# Redesigning a minibinder for a tail fiber assembly protein

The target is a tail fiber assembly protein from Vibrionaceae, possibly just one domain of it. The starting design is a 76-residue minibinder with three helices, and it has no reliably predicted position on the target. Every structure and binding outcome here comes from computation, with nothing measured in a lab.

Target sequence: MIISFTHNGKSYVNYDTESDDFNTLDISADKKVEVVTNAKWEHVRVKRDQLMRDTDWTQVPDSQLTEDKKTEFAVYRQALRDIPQTYSDPDAVIWPEKPTV

Starting binder: NDEEEDYYYYRYLFRKNLEEYRRLLDEKIRRGELSREEIRELEEVYRRSLRAYERGLIRRFVVEGLSIFLKRLAAD

Co-folded model of the target and the binder:
Amino acid sequence: MIISFTHNGKSYVNYDTESDDFNTLDISADKKVEVVTNAKWEHVRVKRDQLMRDTDWTQVPDSQLTEDKKTEFAVYRQALRDIPQTYSDPDAVIWPEKPTV
Amino acid sequence: NDEEEDYYYYRYLFRKNLEEYRRLLDEKIRRGELSREEIRELEEVYRRSLRAYERGLIRRFVVEGLSIFLKRLAAD
Repeated sequence: MIISFTHNGKSYVNYDTESDDFNTLDISADKKVEVVTNAKWEHVRVKRDQLMRDTDWTQVPDSQLTEDKKTEFAVYRQALRDIPQTYSDPDAVIWPEKPTV
Repeated sequence: NDEEEDYYYYRYLFRKNLEEYRRLLDEKIRRGELSREEIRELEEVYRRSLRAYERGLIRRFVVEGLSIFLKRLAAD
């Protein structure tokens, strides 16, 4: 995967984690695992935020949704908010199914 | 389809950002505003970003990684 990160005040931009450029960086193996994991969580967070924004309209008082459907979206949105607490491994995230309108 | 539209949007944006980055970097080199070490660093950022674009490895974070350095070039 392509990642960007900061380590010891230096920015590392668009490194391929499978490349020699990344693998030969003078950075500990533990730090390389950490920055890859952090990048995966950042990707999860951005997807979650997108899915939240895409469904904000369902929670306004004058939406054209039934109360049951509004509740379905509220449950979906809570599952999204809970992802960081539900999963310890970003690769294990199972995304909730978005309700149909 | 939202993911497909996001991909084509970010591919377009990334191409524009690569072009602007190249332009700004060339301008600063021409004006003598960068040290040799800064030029080497900024050229490597460009090289890695261009390779990601050519390989079709376009995701929001790849575009945003380049944008950090693009903002630095534009601010100076």

Each variant is built on, and compared with, the best design so far, called the baseline. Substitutions are always in the binder.

## 1. Ser49Asn and Val62Ala

Together, Ser49Asn in helix 2 and Val62Ala in helix 3 are predicted to hurt binding. One enlarges a polar side chain and the other trims a hydrophobic one. The binder docks convincingly neither before nor after, so no contacts explain the decline. The starting design remains the baseline.

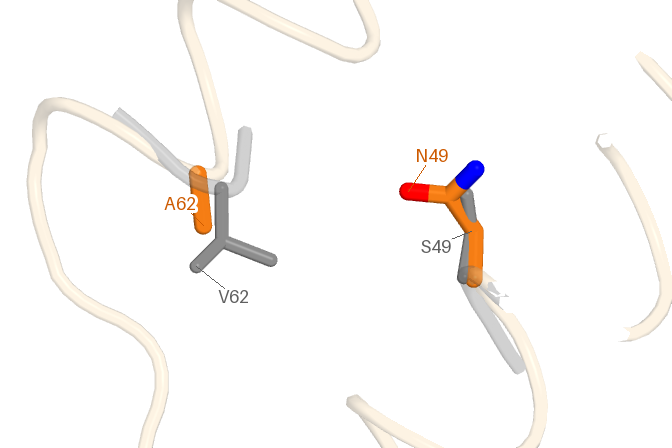
Ser49Asn and Val62Ala, with the old binder overlaid on the new pose, old side chains gray and new ones orange; target residues, blue in these close-ups, are too distant to appear. Each close-up shows one of several predicted models, with close polar atoms joined by dashes; the text counts only contacts that most of the models share.

## 2. Arg48Asn

Under Arg48Asn, in helix 2, predicted affinity moves upward. The binder now takes up a defined position, with Asn48 hydrogen-bonding to the backbone of target Val13 and resting against target Asn14 and Tyr15. An amide suits an exposed strand backbone, and this bond may help locate the helix. Asn48 is carried forward.

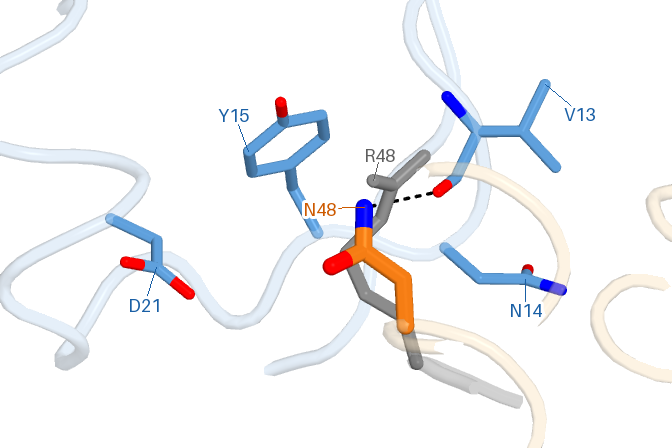
Arg48Asn beside target Val13, Asn14, Tyr15 and Asp21.

## 3. Asn48Lys, Arg55Lys and Leu66Val

Modelled affinity after Asn48Lys, Arg55Lys and Leu66Val stands far below the baseline's. In the baseline, Asn48 bonds to the target strand, Arg55 in helix 2 forms a salt bridge with target Asp16, and Leu66 in helix 3 grazes target Val13 and Asn14. The variant has no dependable placement at all. Disturbing two polar anchors at once may be responsible, but no single substitution can be blamed, and none is kept.

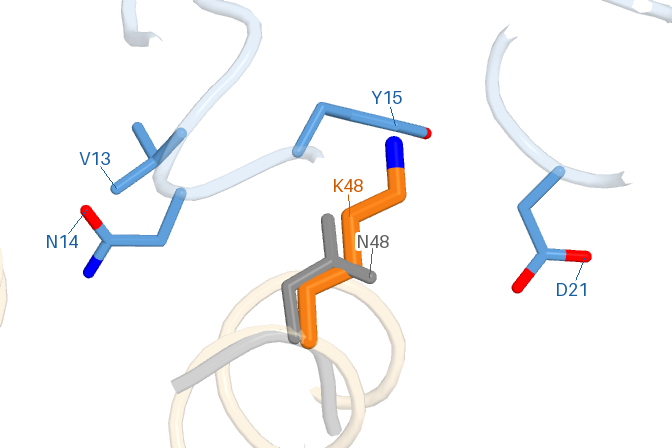
Asn48Lys near target Val13, Asn14, Tyr15 and Asp21, with the variant overlaid on the earlier pose.

## 4. Phe61Glu and Gly65Asp

With Phe61Glu and Gly65Asp, both in helix 3, the binder should hold the target more tightly than the baseline does. Phe61 lies against target Ile2, whereas Glu61 finds no stable partner. Gly65 only skims target Val13 and Asn14, while Asp65 reaches target Ser4 and hydrogen-bonds to it.

Elsewhere, binder Ala52 settles against Ile2 and binder Arg59 bonds to its backbone, though binder Phe69 leaves target Ser11. The added polar bonds may outweigh the lost aromatic packing. Both substitutions are carried forward.

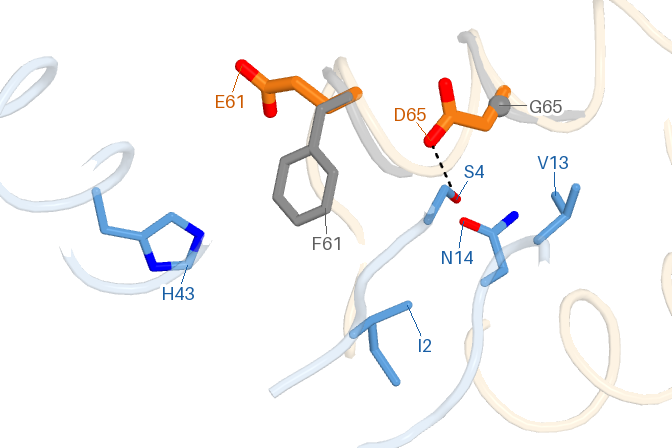
Phe61Glu and Gly65Asp with target Ile2, Ser4, Val13, Asn14 and His43.

## 5. Arg72Lys

Arg72Lys, in helix 3, neither helps nor hurts predicted binding. Neither side chain engages the target consistently, and the positive charge is preserved, so the interface probably has little to register. The baseline keeps Arg72.

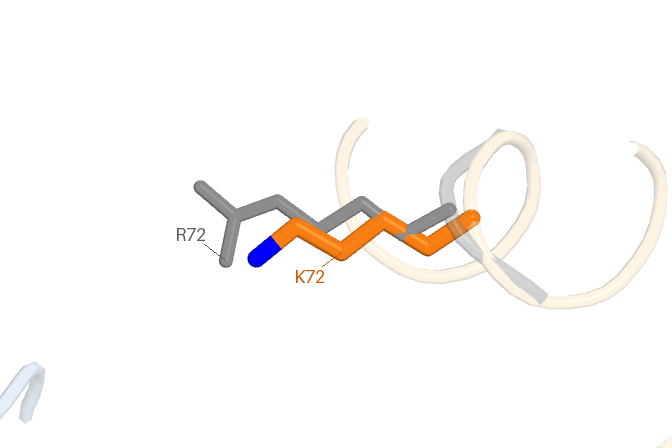
Arg72Lys, with no target residue near enough to show.

## 6. Leu66Phe

Leu66Phe raises the computed affinity. Leu66 brushes target Asn14, and the larger ring reaches Val13 as well, though still lightly.

The bigger changes lie elsewhere on helix 3. Binder Glu61 meets target Glu42, and binder Arg60 hydrogen-bonds to target Gln50 despite nearing the like-charged target Arg53. Two hydrogen bonds disappear, from the binder's Val62 backbone to target Asn14 and from binder Asp65 to target Ser4. The ring may work by nudging helix 3 toward the target's helical surface. Phe66 joins the baseline.

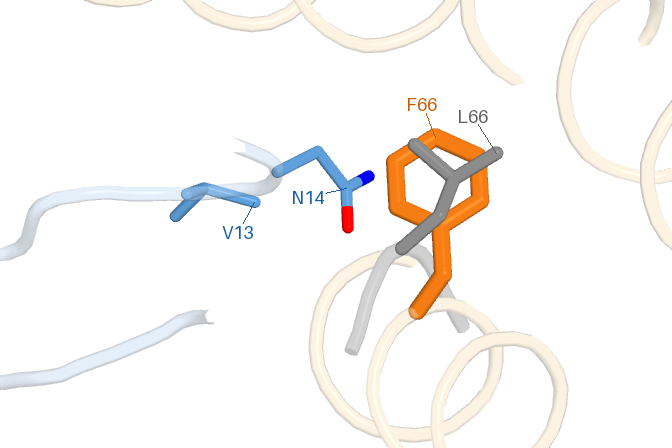
Leu66Phe near target Val13 and Asn14, with the old binder overlaid on the new pose.

## 7. Ser49Ala and Asp65Arg

Ser49Ala with Asp65Arg leaves predicted affinity well below the baseline's. Ser49 hydrogen-bonds to target Asn14, which alanine's side chain cannot do. Asp65 sits near the like-charged target Glu42, so a charge reversal looks attractive on paper. Yet the binder adopts another pose, in which neither new residue holds a contact. Losing the serine hydroxyl could be the cause, as could the bulk of arginine. Both are dropped.

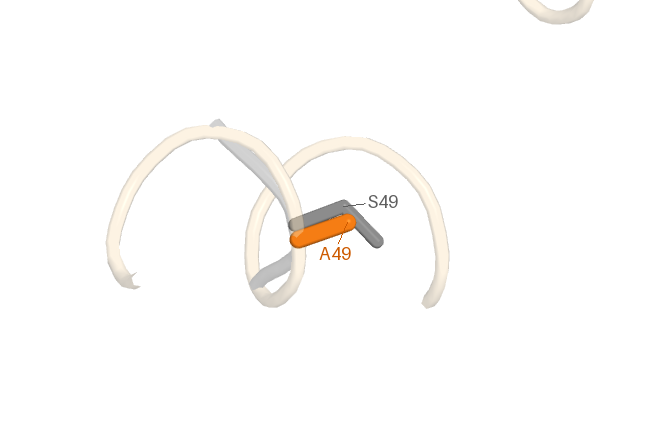
Ser49Ala, with the old binder overlaid on the new pose and no target residue in range.

## 8. Leu57His

The Leu57His variant should bind less tightly than the baseline. From the loop between helices 2 and 3, Leu57 makes only glancing contact with target Ile2, and histidine presses closer.

Meanwhile, binder Ala52 loses Ile2, Arg59 loses target His43, and Arg60 loses target Gln50. The Val62 and Asp65 hydrogen bonds return and binder Glu44 pairs with target Lys10, but these apparently fail to compensate. A closer local fit seems to cost the grip on the target's helical surface, so Leu57 stays.

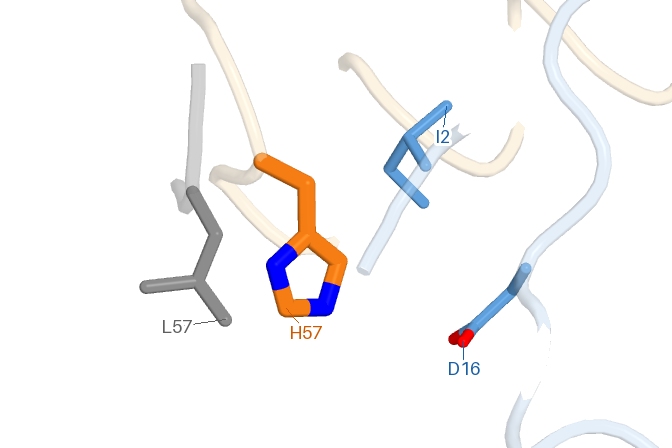
Leu57His beside target Ile2 and Asp16.

## 9. Asn48Leu

Asn48Leu is predicted to hurt binding badly. Leucine is close to asparagine in size, but its side chain cannot hydrogen-bond to the backbone of target Val13. The binder moves to a different pose, and position 48 loses its hold on target Asn14 and Tyr15 too. As a lone substitution, this is good evidence that the site favors a hydrogen-bond donor. Asn48 stays.

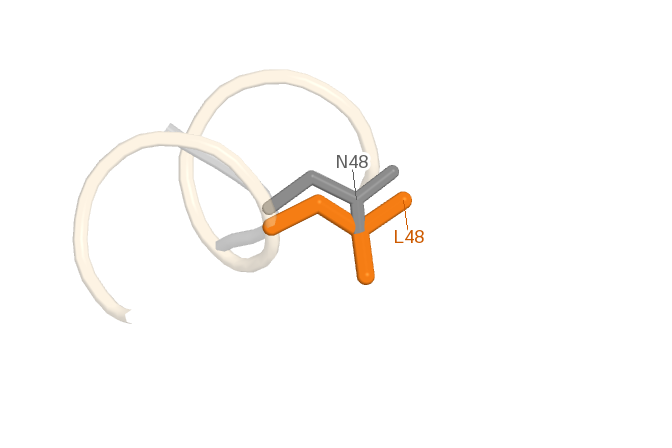
Asn48Leu, with the old binder overlaid on the new pose and no target residue close by.

## 10. Glu44Asp

Under Glu44Asp, in helix 2, modelled affinity holds about steady. Glu44 hydrogen-bonds to target Tyr15, and the shorter aspartate makes no lasting contact. That bond appears to contribute little. The baseline retains Glu44.

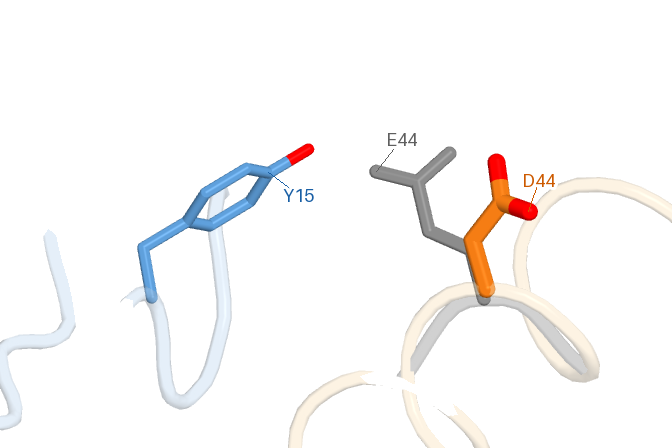
Glu44Asp next to target Tyr15.

## 11. Arg51Tyr, Ala52Val and Glu61Trp

Predicted affinity after Arg51Tyr, Ala52Val and Glu61Trp falls far short of the baseline's. In helix 2, Arg51 gives up a salt bridge with target Asp21 for a faint tyrosine contact with target Asp16, while Val52 meets target Ile2 as alanine does. Glu61 nestles against target Glu42, His43 and Val46 and hydrogen-bonds to His43, but tryptophan only leans on His43.

Binder Arg55 also loses Asp16, and Arg59 loses both Ile2 and His43, although Glu44 gains a salt bridge with target Lys10. The added bulk plausibly disrupts several polar contacts at once. None of the three is kept.

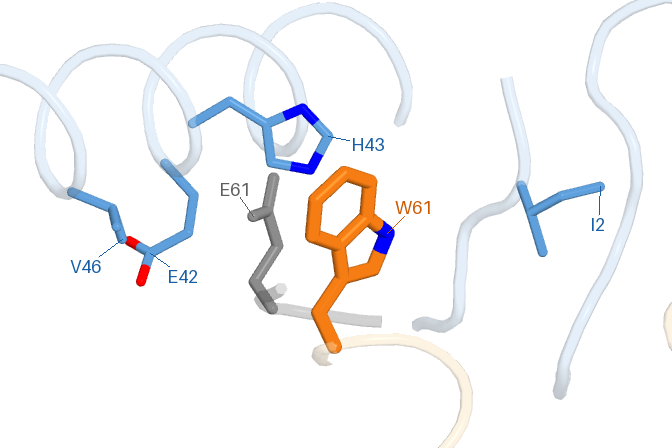
Glu61Trp with target Ile2, Glu42, His43 and Val46.

## 12. Arg55Ala and Leu57Glu

A binder carrying Arg55Ala and Leu57Glu should bind much more weakly than the baseline. Alanine removes the salt bridge to target Asp16, and Glu57 moves in against target Ile2.

As with His57, the Val62 and Asp65 hydrogen bonds reappear while Arg59 leaves target His43 and Arg60 leaves target Gln50. Binder Glu61 also parts from target Glu42. The missing salt bridge may compound an unfavorable shift driven by the loop. The baseline is unchanged.

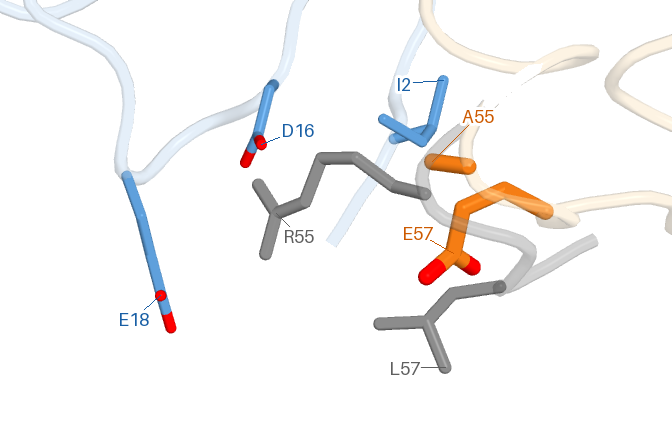
Arg55Ala and Leu57Glu near target Ile2, Asp16 and Glu18.

## 13. Asn48Arg, Arg60Gln and Phe69Tyr

Asn48Arg, Arg60Gln and Phe69Tyr together help predicted binding. Arg48 keeps asparagine's contacts, including the bond to the target Val13 backbone, and adds a hydrogen bond to target Tyr15. Gln60 preserves the bond to target Gln50, gains contact with target Val46 and removes the positive charge near target Arg53. Tyr69, in helix 3, covers Val13 as phenylalanine does.

Binder Phe66 now sits firmly on Val13. However, Glu44 trades Tyr15 for a spot near the like-charged target Asp21, and Arg51 loses its salt bridge with Asp21.

Arginine is the starting residue at position 48, so its value may depend on the surrounding design. The credit cannot be divided, and all three are carried forward.

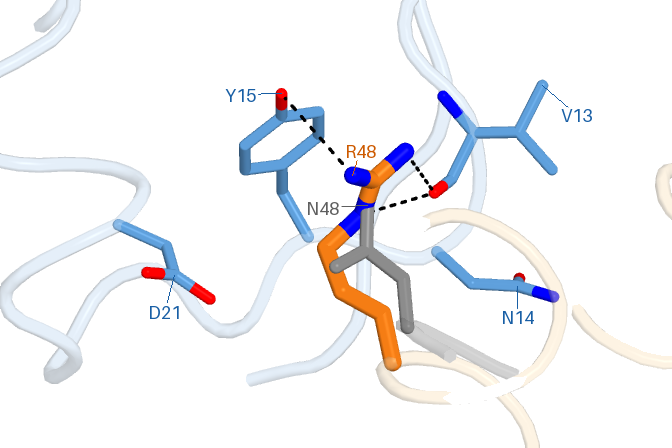
Asn48Arg beside target Val13, Asn14, Tyr15 and Asp21.

## 14. Ser49Thr, Arg59Glu and Gln60Arg

Under Ser49Thr, Arg59Glu and Gln60Arg, computed affinity drops sharply. Threonine retains the hydrogen bond to target Asn14. In the loop, Glu59 loses arginine's bond to the target Ile2 backbone and scarcely reaches target His43, while Arg60 lets go of target Val46 and Gln50. Binder Glu61 also loses its Glu42 contact and His43 bond.

Earlier baselines accommodate Arg60, so suspicion falls on the charge reversal at position 59, though it is not tested alone. The variant is set aside.

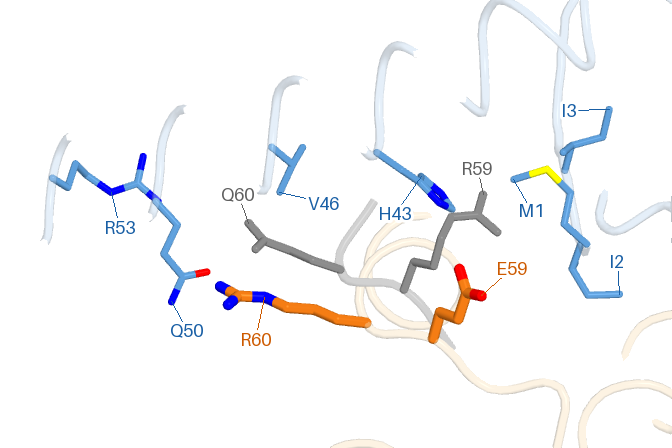
Arg59Glu and Gln60Arg with target Met1, Ile2, Ile3, His43, Val46, Gln50 and Arg53.

## 15. Tyr10Leu, Arg55Tyr and Phe66Thr

With Tyr10Leu, Arg55Tyr and Phe66Thr, expected affinity lands far beneath the baseline's. Position 10, in helix 1, has no regular target contact either way. Tyr55 cannot form the salt bridge to target Asp16, the small Thr66 no longer covers target Val13, and the pose changes. Either loss could matter. Every replacement of Arg55 accompanies a large decline, but always alongside other substitutions. Nothing is carried forward.

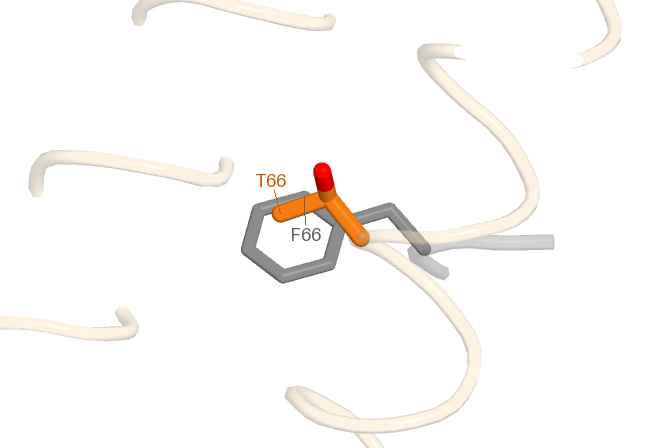
Phe66Thr, with the old binder overlaid on the new pose and no target residue within reach.

## 16. Arg47Phe and Glu61Met

The Arg47Phe and Glu61Met variant should bind far less tightly than the baseline. Arg47, in helix 2, forms a salt bridge with target Asp21, while Glu61 hydrogen-bonds to target His43 and touches Glu42 and Val46. The binder docks differently, and neither hydrophobic replacement finds a steady partner. Removing polar anchors from both helices probably explains the shift, and the baseline stands.

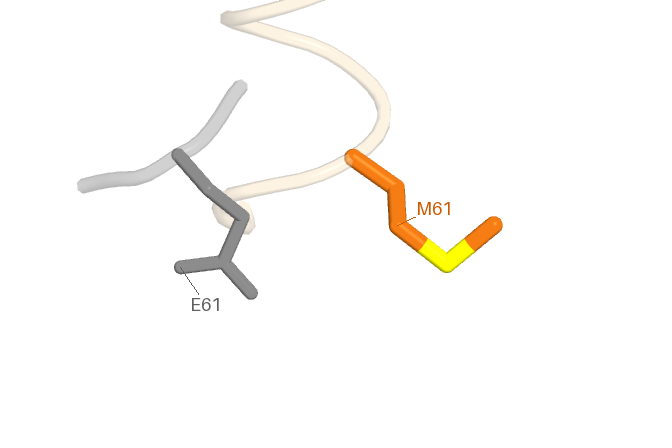
Glu61Met, with the old binder overlaid on the new pose and no target residue near enough to draw.

## The resulting design

Variant 13 is the best overall, with a confidently modelled interface and far better predicted binding than the start. Its net substitutions all lie in helix 3: Arg60Gln, Phe61Glu, Gly65Asp, Leu66Phe and Phe69Tyr.

Final binder: NDEEEDYYYYRYLFRKNLEEYRRLLDEKIRRGELSREEIRELEEVYRRSLRAYERGLIRQEVVEDFSIYLKRLAAD

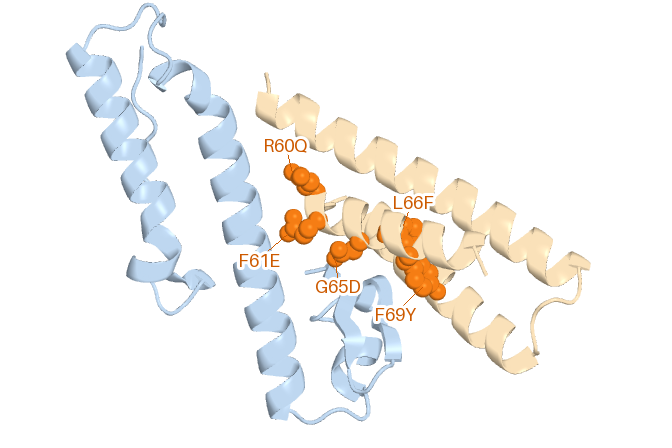
The whole final complex, with the target pale blue, the binder pale orange and side chains that differ from the start as orange spheres.

## What this target wants

Along the target's strands, the predictions favor hydrogen bonds flanked by hydrophobic packing. Binder position 48 calls for a donor to the Val13 backbone, either asparagine or arginine depending on context, and Ser49 offers a small hydroxyl to Asn14. Binder Val45, Phe66 and Tyr69 cover target Val13, with an aromatic ring favored over leucine at 66. Binder Ala52 and Val62 meet target Ile2.

The favored designs also match the target's acids with arginines, Arg47 to Asp21 and Arg55 to Asp16. Binder Arg59 links the target's Ile2 backbone to its His43. On the target's helical surface, the models favor polar side chains that can also pack: binder Gln60 against Val46 and Gln50, and binder Glu61 against Glu42, His43 and Val46.

The clearest things to avoid are leucine at 48 and histidine at 57, each unfavorable on its own. Combined substitutions also argue against replacing Arg47, Arg55 or Arg59, making position 61 hydrophobic, or assuming a charge reversal at 65 will help. Conservative changes at 44 and 72 make little predicted difference.